Reading a minibinder interface on a Lewinellaceae protein

The target is a Lewinellaceae protein, or one domain of it, assigned to the type 1 periplasmic binding fold superfamily.

Target sequence: MLRILLFLCVLTVFACGNDDDPIIPNEEEIITDLVYVLTPADSGSMVTMTFSDPDGDGAQEAQITVSDSLMANTTYSGVLALTNASDPANPENITAEILDEDEEHQFFFVPGGGLNATLAYGDQDSDGNPVGIITEVQTGSASDGTLRIILRHEPDKSSGATISDPTGAGGETDIEVTFPVTITN

The site spans several strands, their neighbouring loops and a short helical stretch. The binder is a 71-residue minibinder that faces it with its second and third helices.

Starting design: QEEDVDELEEEAEELIKEIDKKSKNSSDAAAVVEKLKYLAEYARKNSKNRSRLLKRLIAILKKILKQVERQ

Structure prediction before any mutation:
Amino acid sequence: MLRILLFLCVLTVFACGNDDDPIIPNEEEIITDLVYVLTPADSGSMVTMTFSDPDGDGAQEAQITVSDSLMANTTYSGVLALTNASDPANPENITAEILDEDEEHQFFFVPGGGLNATLAYGDQDSDGNPVGIITEVQTGSASDGTLRIILRHEPDKSSGATISDPTGAGGETDIEVTFPVTITN
Amino acid sequence: QEEDVDELEEEAEELIKEIDKKSKNSSDAAAVVEKLKYLAEYARKNSKNRSRLLKRLIAILKKILKQVERQ
């Protein structure tokens, strides 16, 4: 009698141990839209970089647009916005979710192909470490290249990685988008 | 003394509403507005350091509004 009751308590522990939480769908964000808006500190037009993948699974070709060239030798302020609109009746604000877990998220902005641009973080998480929803972009001389925008989930923010060099940051990549960018006089 | 976060949130929300009204003639600004709608509300919920974030967002929103008004 008493041994049977103790085994029943142990058997309930088995049931708890077999219930793997399907966290993977909740931790892998579905991101159908990413927009990066650059506004010049002085005169000039804003530039918008847009990624759209309506299915979120790559069944359709993703759309990538850049609305204009960046002006050379110009300071821009940047803001990112991310959305899950895979259900257009119920769009989800992914930017808000990233900021709700700001200690667990960091963006990186990697210029490539000889693009003369330097970036800096303009925001902090609750620990005072960078996130990347708000940035500064300083353009140099005219050039053609790319800007790769990467979101990492659970990076090591003490790793020594920088805004434009994610080496050592680790974590999992939630999204990675490459924009063609031109800087002109 | 810290700035009143509620006033900063209100200013950001008013700017977003103004951009939304005026962006019907500018597809670039309209796409941004729909994705930024909740950023001010998020700042209210989460961080004691949100005043700095809101100030930078307000500066960006003001520039977006100026661009939309010119188009």

All structures and outcomes here are computed predictions, and none has been tested experimentally. Mutations are always in the binder, and each mutant is built on and compared with the incumbent, the best design so far.

1. V32M+Y42I+R56M replaces Val32, which rests on target Val37; Tyr42, which lies against target Leu99; and Arg56, which pairs with target Glu136 and hydrogen-bonds to the target's Gly122 backbone. Is this mutant worth pursuing for binding? No, it is predicted to bind worse. No reliable placement emerges. Losing both an aromatic ring and a charge may be responsible, but the mutations cannot be judged separately.

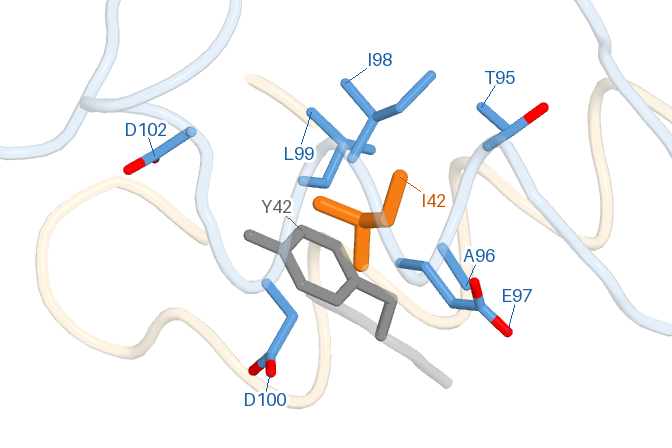
Y42I near target Leu99 and Asp100, overlaid on the incumbent's pose, with the old side chain gray, the new one orange and target residues blue. Only one of the repeated predictions is pictured each time, with dashes for its possible hydrogen bonds; the text follows the consensus of the predictions, so the two can differ.

2. E9Q+V32G+R56K changes Val32 and Arg56 again, along with Glu9 in helix 1, which has no lasting target contact. What does it do to predicted affinity? It raises predicted affinity, and the mutant becomes the incumbent. Lys56 keeps the bond to target Gly122 but not the salt bridge, while Gly32 only grazes the target. Binder Ala29 and Tyr38 gain hydrogen bonds to target Thr48 and Asn93, so removing the valine may let helix 2 settle differently.

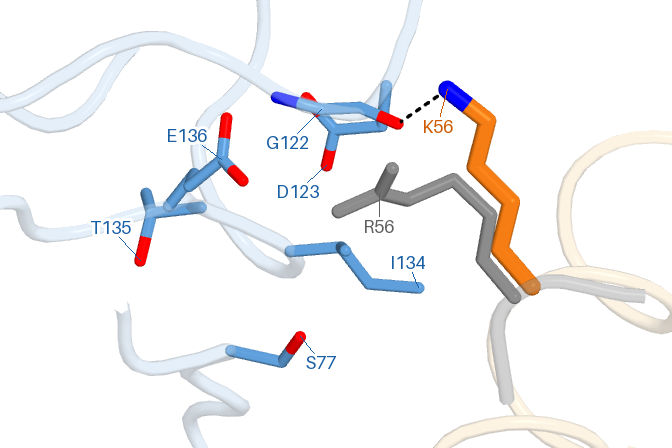
R56K with target Gly122, Ile134 and Glu136.

3. K35I+L39I alters helix 2, where Lys35 touches target Val35 and pairs with target Asp33, and Leu39 meets target Thr95. Is weaker binding predicted? No, far better binding is predicted, and both mutations are kept. The binder shifts, and Ile35 nestles among target Val35, Val37, Val79 and Ala81, while Ile39 makes only light contact. Binder Asp28 gains hydrogen bonds to target Thr48 and Ser67. The nonpolar strand surface probably suits isoleucine better than a charged lysine.

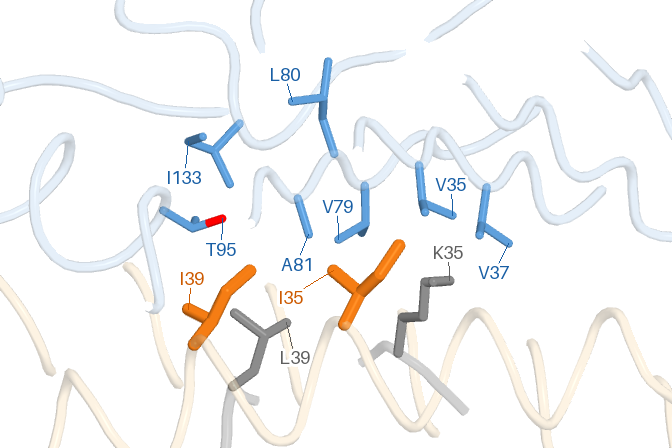
K35I+L39I with target Val35, Val37, Val79, Ala81 and Thr95, the old binder overlaid on the new pose.

4. A29I+R52S replaces Ala29, which brushes target Met46, and Arg52, which hydrogen-bonds to target Gln124. Is this one worth pursuing? No, its predicted binding is far worse. Ile29 adds no real contact, Ser52 loses touch with the target, and binder Asp28 gives up a bond to target Thr48. Polar contacts weaken at both ends of the interface, and either loss could matter.

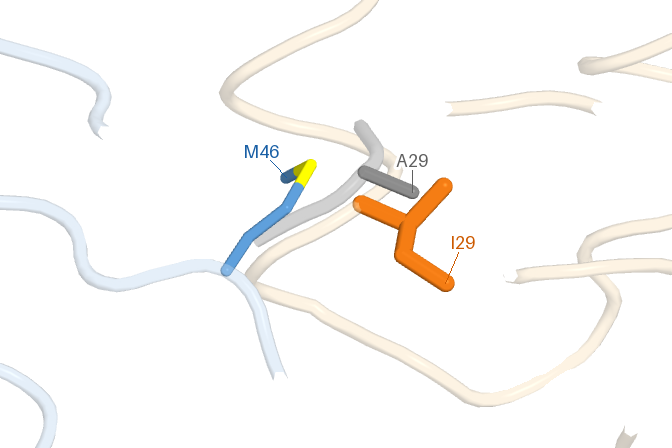
A29I beside target Met46.

5. K63Q changes a helix 3 lysine that leans on target Ala41 and hydrogen-bonds to target Ser77. What happens to modelled affinity? Modelled affinity rises, and the mutation is carried forward. Gln63 retains the bond to Ser77, although binder Gln67 loses one to target Gly44. The contacts do not explain the gain, but a neutral amide may be easier to bury here than a charge.

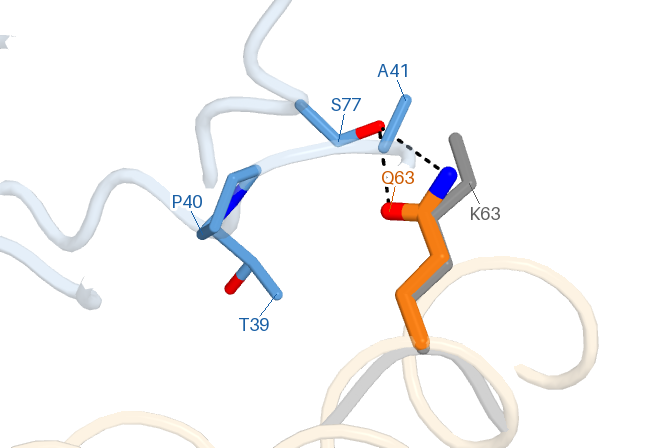
K63Q with target Ala41 and Ser77.

6. D28E+K56G+L57I replaces Asp28, which touches target Met46 and hydrogen-bonds to target Thr48 and Ser67; Lys56, bonded to the target's Gly122 backbone; and Leu57, which skims target Ile134. Is weaker binding expected? Yes, much weaker binding is predicted, so the incumbent stays. Glu28 keeps only the Met46 contact, Gly56 loses the Gly122 bond, and Ile57 remains marginal. Glutamate may be too long for aspartate's bonding geometry, and glycine may also loosen helix 3.

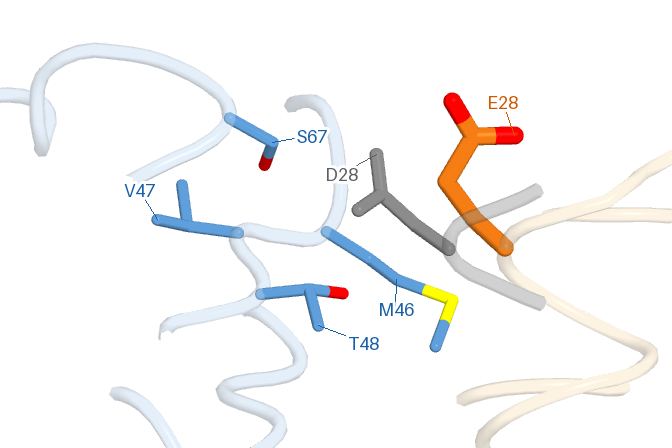
D28E with target Met46, Thr48 and Ser67.

7. D28N+Y42H+I64V changes Asp28 again, together with Tyr42, which lies along target Ala96, Leu99 and Asp100, and Ile64, which sits against target Thr39 and Met46. Is the mutant worth pursuing? No, it is modelled to bind far worse. His42 and Val64 keep the same neighbours, but Asn28 loses its hydrogen bonds, and binder Lys66 loses its salt bridge to target Asp42. Several small changes may add up to loosen this end of the interface.

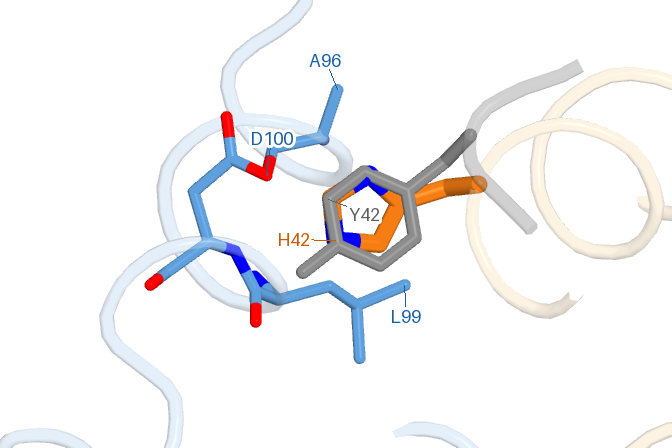
Y42H with target Ala96, Leu99 and Asp100.

8. D28N alone removes the charge from the residue bonded to target Thr48 and Ser67. What does that do to predicted affinity? It lowers predicted affinity, though by less than the previous mutant does. Asn28 still bonds to both side chains, but its backbone partner switches from target Thr48 to Met46. A carboxylate is plausibly the better acceptor for these hydroxyls.

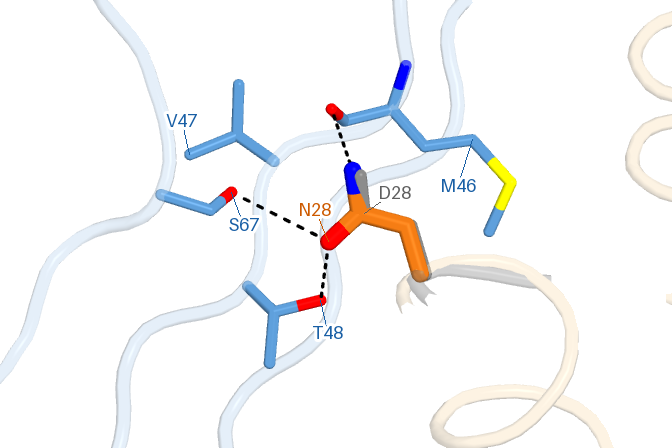
D28N with target Met46, Thr48 and Ser67.

9. Q67Y replaces a glutamine that touches target Pro40 and Met46 and hydrogen-bonds to the target's Asp42 backbone. Is weaker binding predicted? No, better binding is expected, and this is the new incumbent. Tyr67 lies against target Ser45 and Met46. Covering this loop with a broad ring apparently outweighs the lost hydrogen bond.

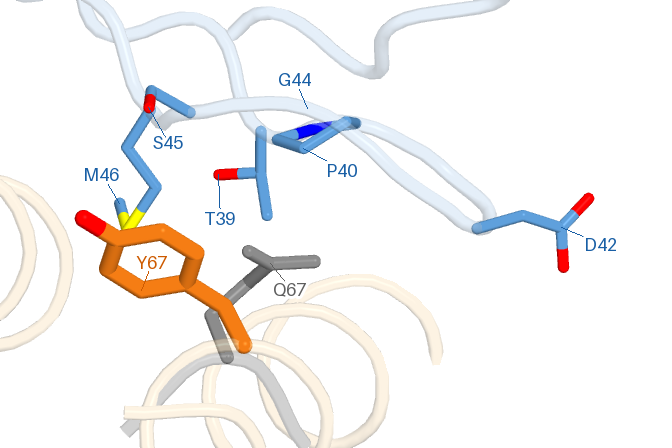
Q67Y with target Pro40, Asp42, Ser45 and Met46.

10. D28F+I39M+Y42H replaces Asp28, still bonded to target Thr48 and Ser67; Ile39, loosely near target Val79, Leu99 and Ile133; and Tyr42, now hydrogen-bonded to target Leu99 and Asp100. Is it worth pursuing? No, the prediction is far worse binding. The binder cannot be placed with confidence. Phe28 is a likely contributor, since its bulky ring cannot make aspartate's hydrogen bonds.

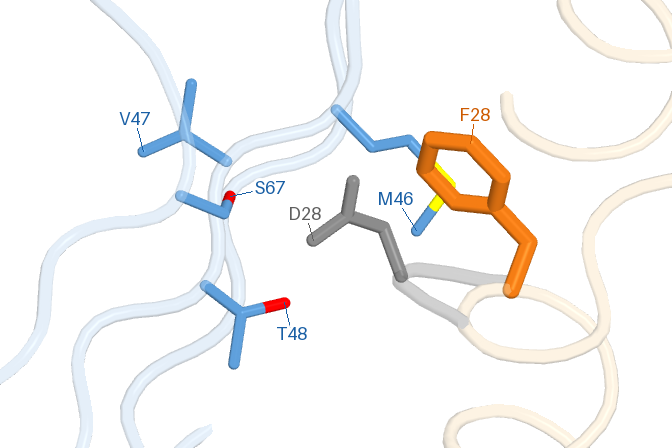
D28F near target Met46, Thr48 and Ser67, overlaid on the incumbent's pose.

11. A31L+Y67P+R70S changes Ala31, which grazes target Val37 and Thr48; Tyr67, on target Ser45 and Met46; and Arg70, bonded to the target backbone at Asp42 and Gly44. How does computed affinity respond? Computed affinity falls sharply, with no trustworthy binding mode. Proline probably disrupts the end of helix 3 as well as removing the ring, and serine is likely too short to reach the loop.

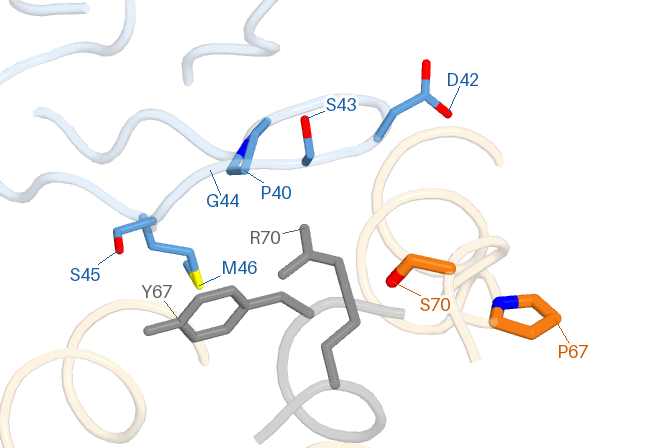
Y67P+R70S near target Asp42, Gly44, Ser45 and Met46, overlaid on the incumbent's pose.

12. D20S+D28N+Y42H changes Asp20, which has no stable target contact, plus Asp28 and Tyr42, with their bonds to target Thr48, Ser67, Leu99 and Asp100. Is weaker binding expected? No, comparable binding is predicted, and the incumbent stays. Asn28 bonds to target Thr48 and Met46, while His42 rests on target Ala96 and Leu99. A new bond from binder Asn49 to target Asp125 may compensate for those lost, so the cost of asparagine seems to depend on context.

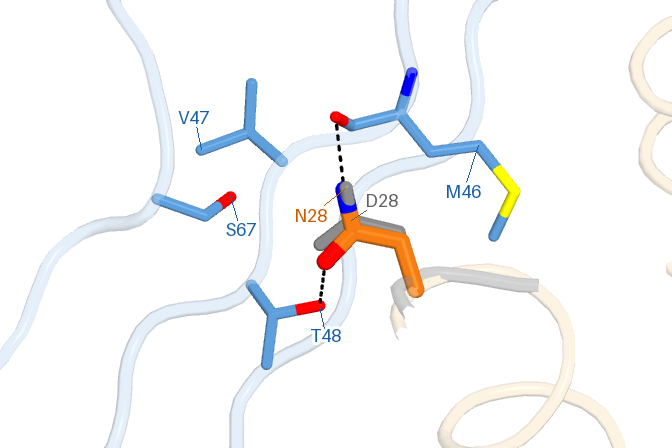
D28N with target Met46, Thr48 and Ser67.

13. L36I+Y38W+L57Q replaces Leu36, which contacts target Val79, and Tyr38 and Leu57, which lightly touch target Asn93 and Ile134 respectively. Is this mutant worth pursuing? No, it is computed to bind worse. Trp38 reaches target Thr83 and Asn93, but Ile36 and Gln57 lose contact, and binder Tyr42 drops a bond to target Asp100. The larger ring seemingly cannot offset the lost nonpolar contacts.

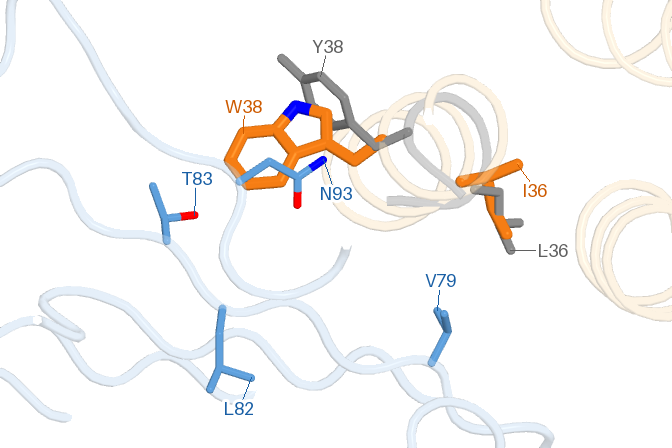
L36I+Y38W with target Val79, Thr83 and Asn93.

14. Y42H+N49K+A59K changes Tyr42, on the target helix around Leu99, and Asn49 and Ala59, neither in regular contact with the target. What does it do to predicted affinity? It leaves predicted affinity about the same, and is not kept. His42 touches target Ala96 and Leu99 and bonds to target Asp100, Lys49 stays free, and Lys59 pairs with target Glu136. Histidine seems a workable substitute, though the salt bridge could mask a loss.

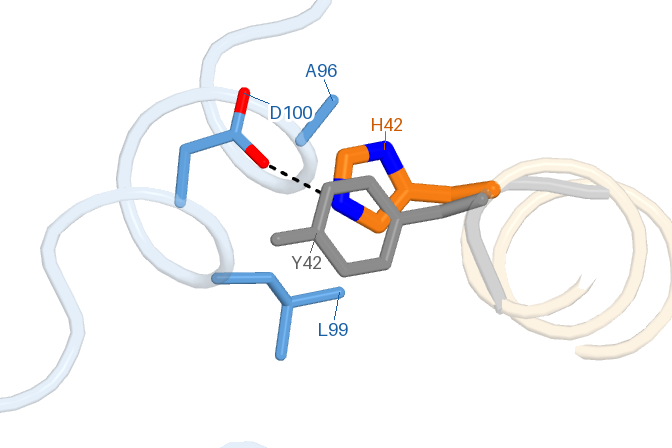
Y42H with target Ala96, Leu99 and Asp100.

15. A31L+I39Y+R70K enlarges the lightly engaged Ala31 and Ile39 and shortens Arg70, which bonds to target Asp42 and Gly44. Is weaker binding predicted? Yes, weaker binding is expected. Leu31 reaches target Val35 and Val37, Tyr39 reaches target Leu99, Ile133 and Ile134, and Lys70 bonds only to target Asp42. However, binder Asp28 loses target Ser67, and Ile35 loses target Val35. The added bulk may lift helix 2 from its established contacts.

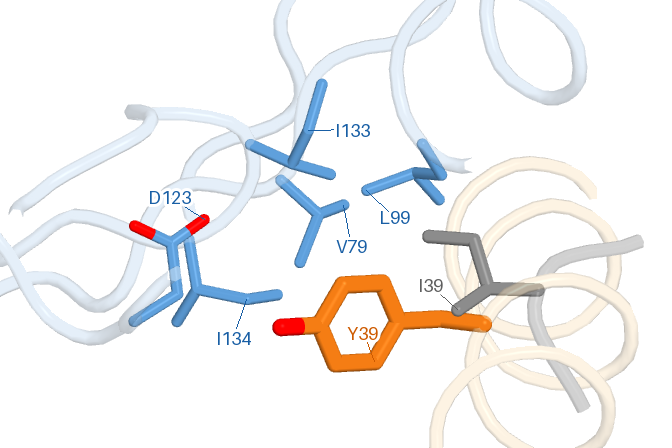
I39Y with target Leu99, Asp123, Ile133 and Ile134.

16. D28I puts a nonpolar side chain in place of the aspartate bonded to target Thr48 and Ser67. Is it worth pursuing? No, predicted binding is far worse. Ile28 still touches target Met46 but makes no hydrogen bonds, and binder Lys66 and Arg70 both lose their links to target Asp42. This single mutation suggests that polar bonds at position 28 help seat the whole end of the binder.

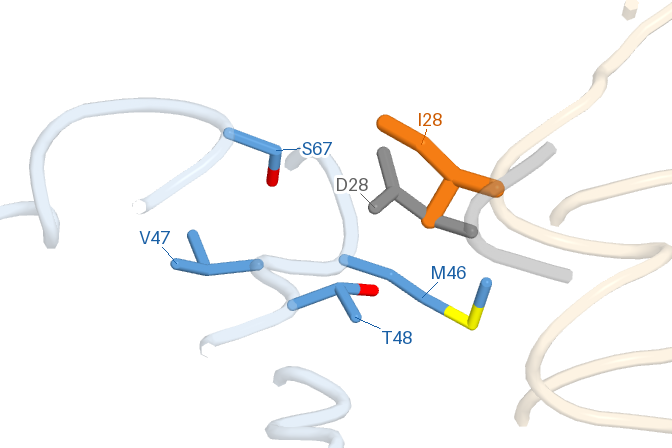
D28I with target Met46, Thr48 and Ser67.

17. I35L+R52Q+L53F replaces Ile35, set among target Val35, Val37, Val79 and Ala81, and Arg52 and Leu53, which skim target Gln124 and Ile134 respectively. What happens to modelled affinity? Modelled affinity drops steeply. The binder shifts, and although Phe53 gains target Leu99, Ile133 and Ile134, Leu35 keeps only target Val35 and binder Asp28 loses its hydrogen bonds. Either leucine's different branching or the added ring could drive the displacement.

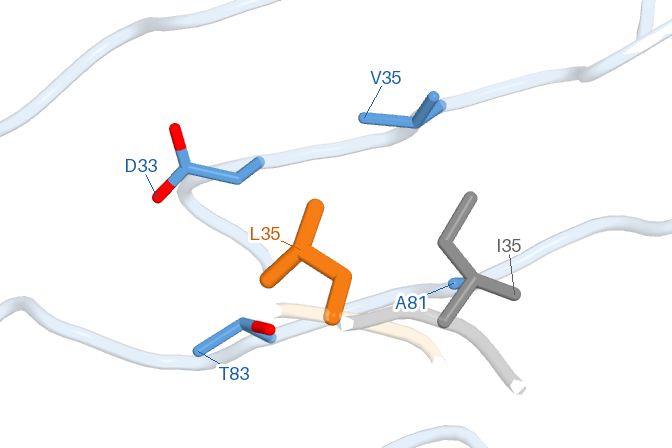
I35L with target Asp33, Val35, Ala81 and Thr83, the old binder overlaid on the new pose.

18. Y38I+S47P+A59K changes Tyr38, which only brushes target Asn93, along with the loop residue Ser47 and Ala59, both without sustained target contact. Is weaker binding expected? No, better binding is predicted, and all three mutations are kept. Ile38 meets target Thr95, Lys59 pairs with target Glu136, and binder Ile39 settles on target Ile133, though Tyr42 loses its bonds to target Asp100. Pro47 stays clear of the target and may stiffen its loop. The same salt bridge accompanies no net gain in mutant 14, so it cannot simply be given the credit.

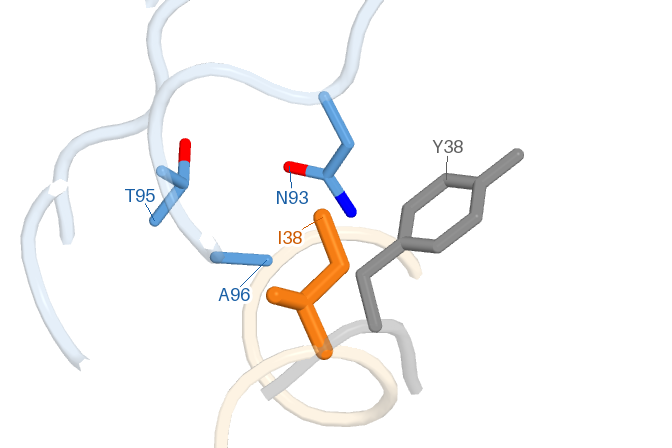
Y38I with target Asn93, Thr95 and Ala96.

Mutant 18 is the best design overall, with a confidently modelled interface and predicted binding far better than the starting design's. It carries E9Q+V32G+K35I+Y38I+L39I+S47P+R56K+A59K+K63Q+Q67Y.

Final design: QEEDVDELQEEAEELIKEIDKKSKNSSDAAAGVEILKIIAEYARKNPKNRSRLLKKLIKILKQILKYVERQ

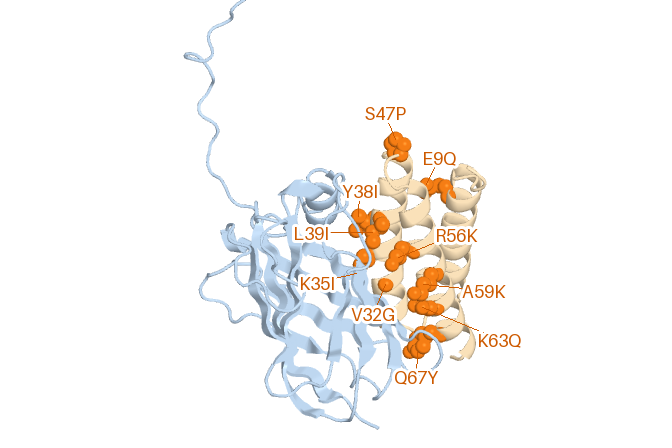
The whole final complex, with the target pale blue, the binder pale orange and side chains that differ from the start as orange spheres.

The predictions favor a nonpolar centre with well-placed polar contacts around it. At the centre, they favor binder Ile35 on the target's Val35, Val37, Val79 and Ala81 patch, supported by Ile60 on target Val79 and Ile64 on target Thr39 and Met46. Single mutations give the clearest preferences: aspartate at binder position 28 for target Thr48 and Ser67, neutral glutamine at 63 for target Ser77, and tyrosine at 67 over target Ser45 and Met46.

Less firmly established are the binder's isoleucines at 38 and 39, a ring at 42 against target Leu99, and long basic side chains at 52, 56, 59, 66 and 70 facing target Gln124, Gly122, Glu136 and the Asp42 loop.

The predictions argue against a nonpolar residue at binder position 28. From combined mutants, they also caution against glutamate there, glycine or proline in helix 3, and extra bulk at 31, 39 or 53 that gains contacts while Asp28 and Ile35 lose theirs.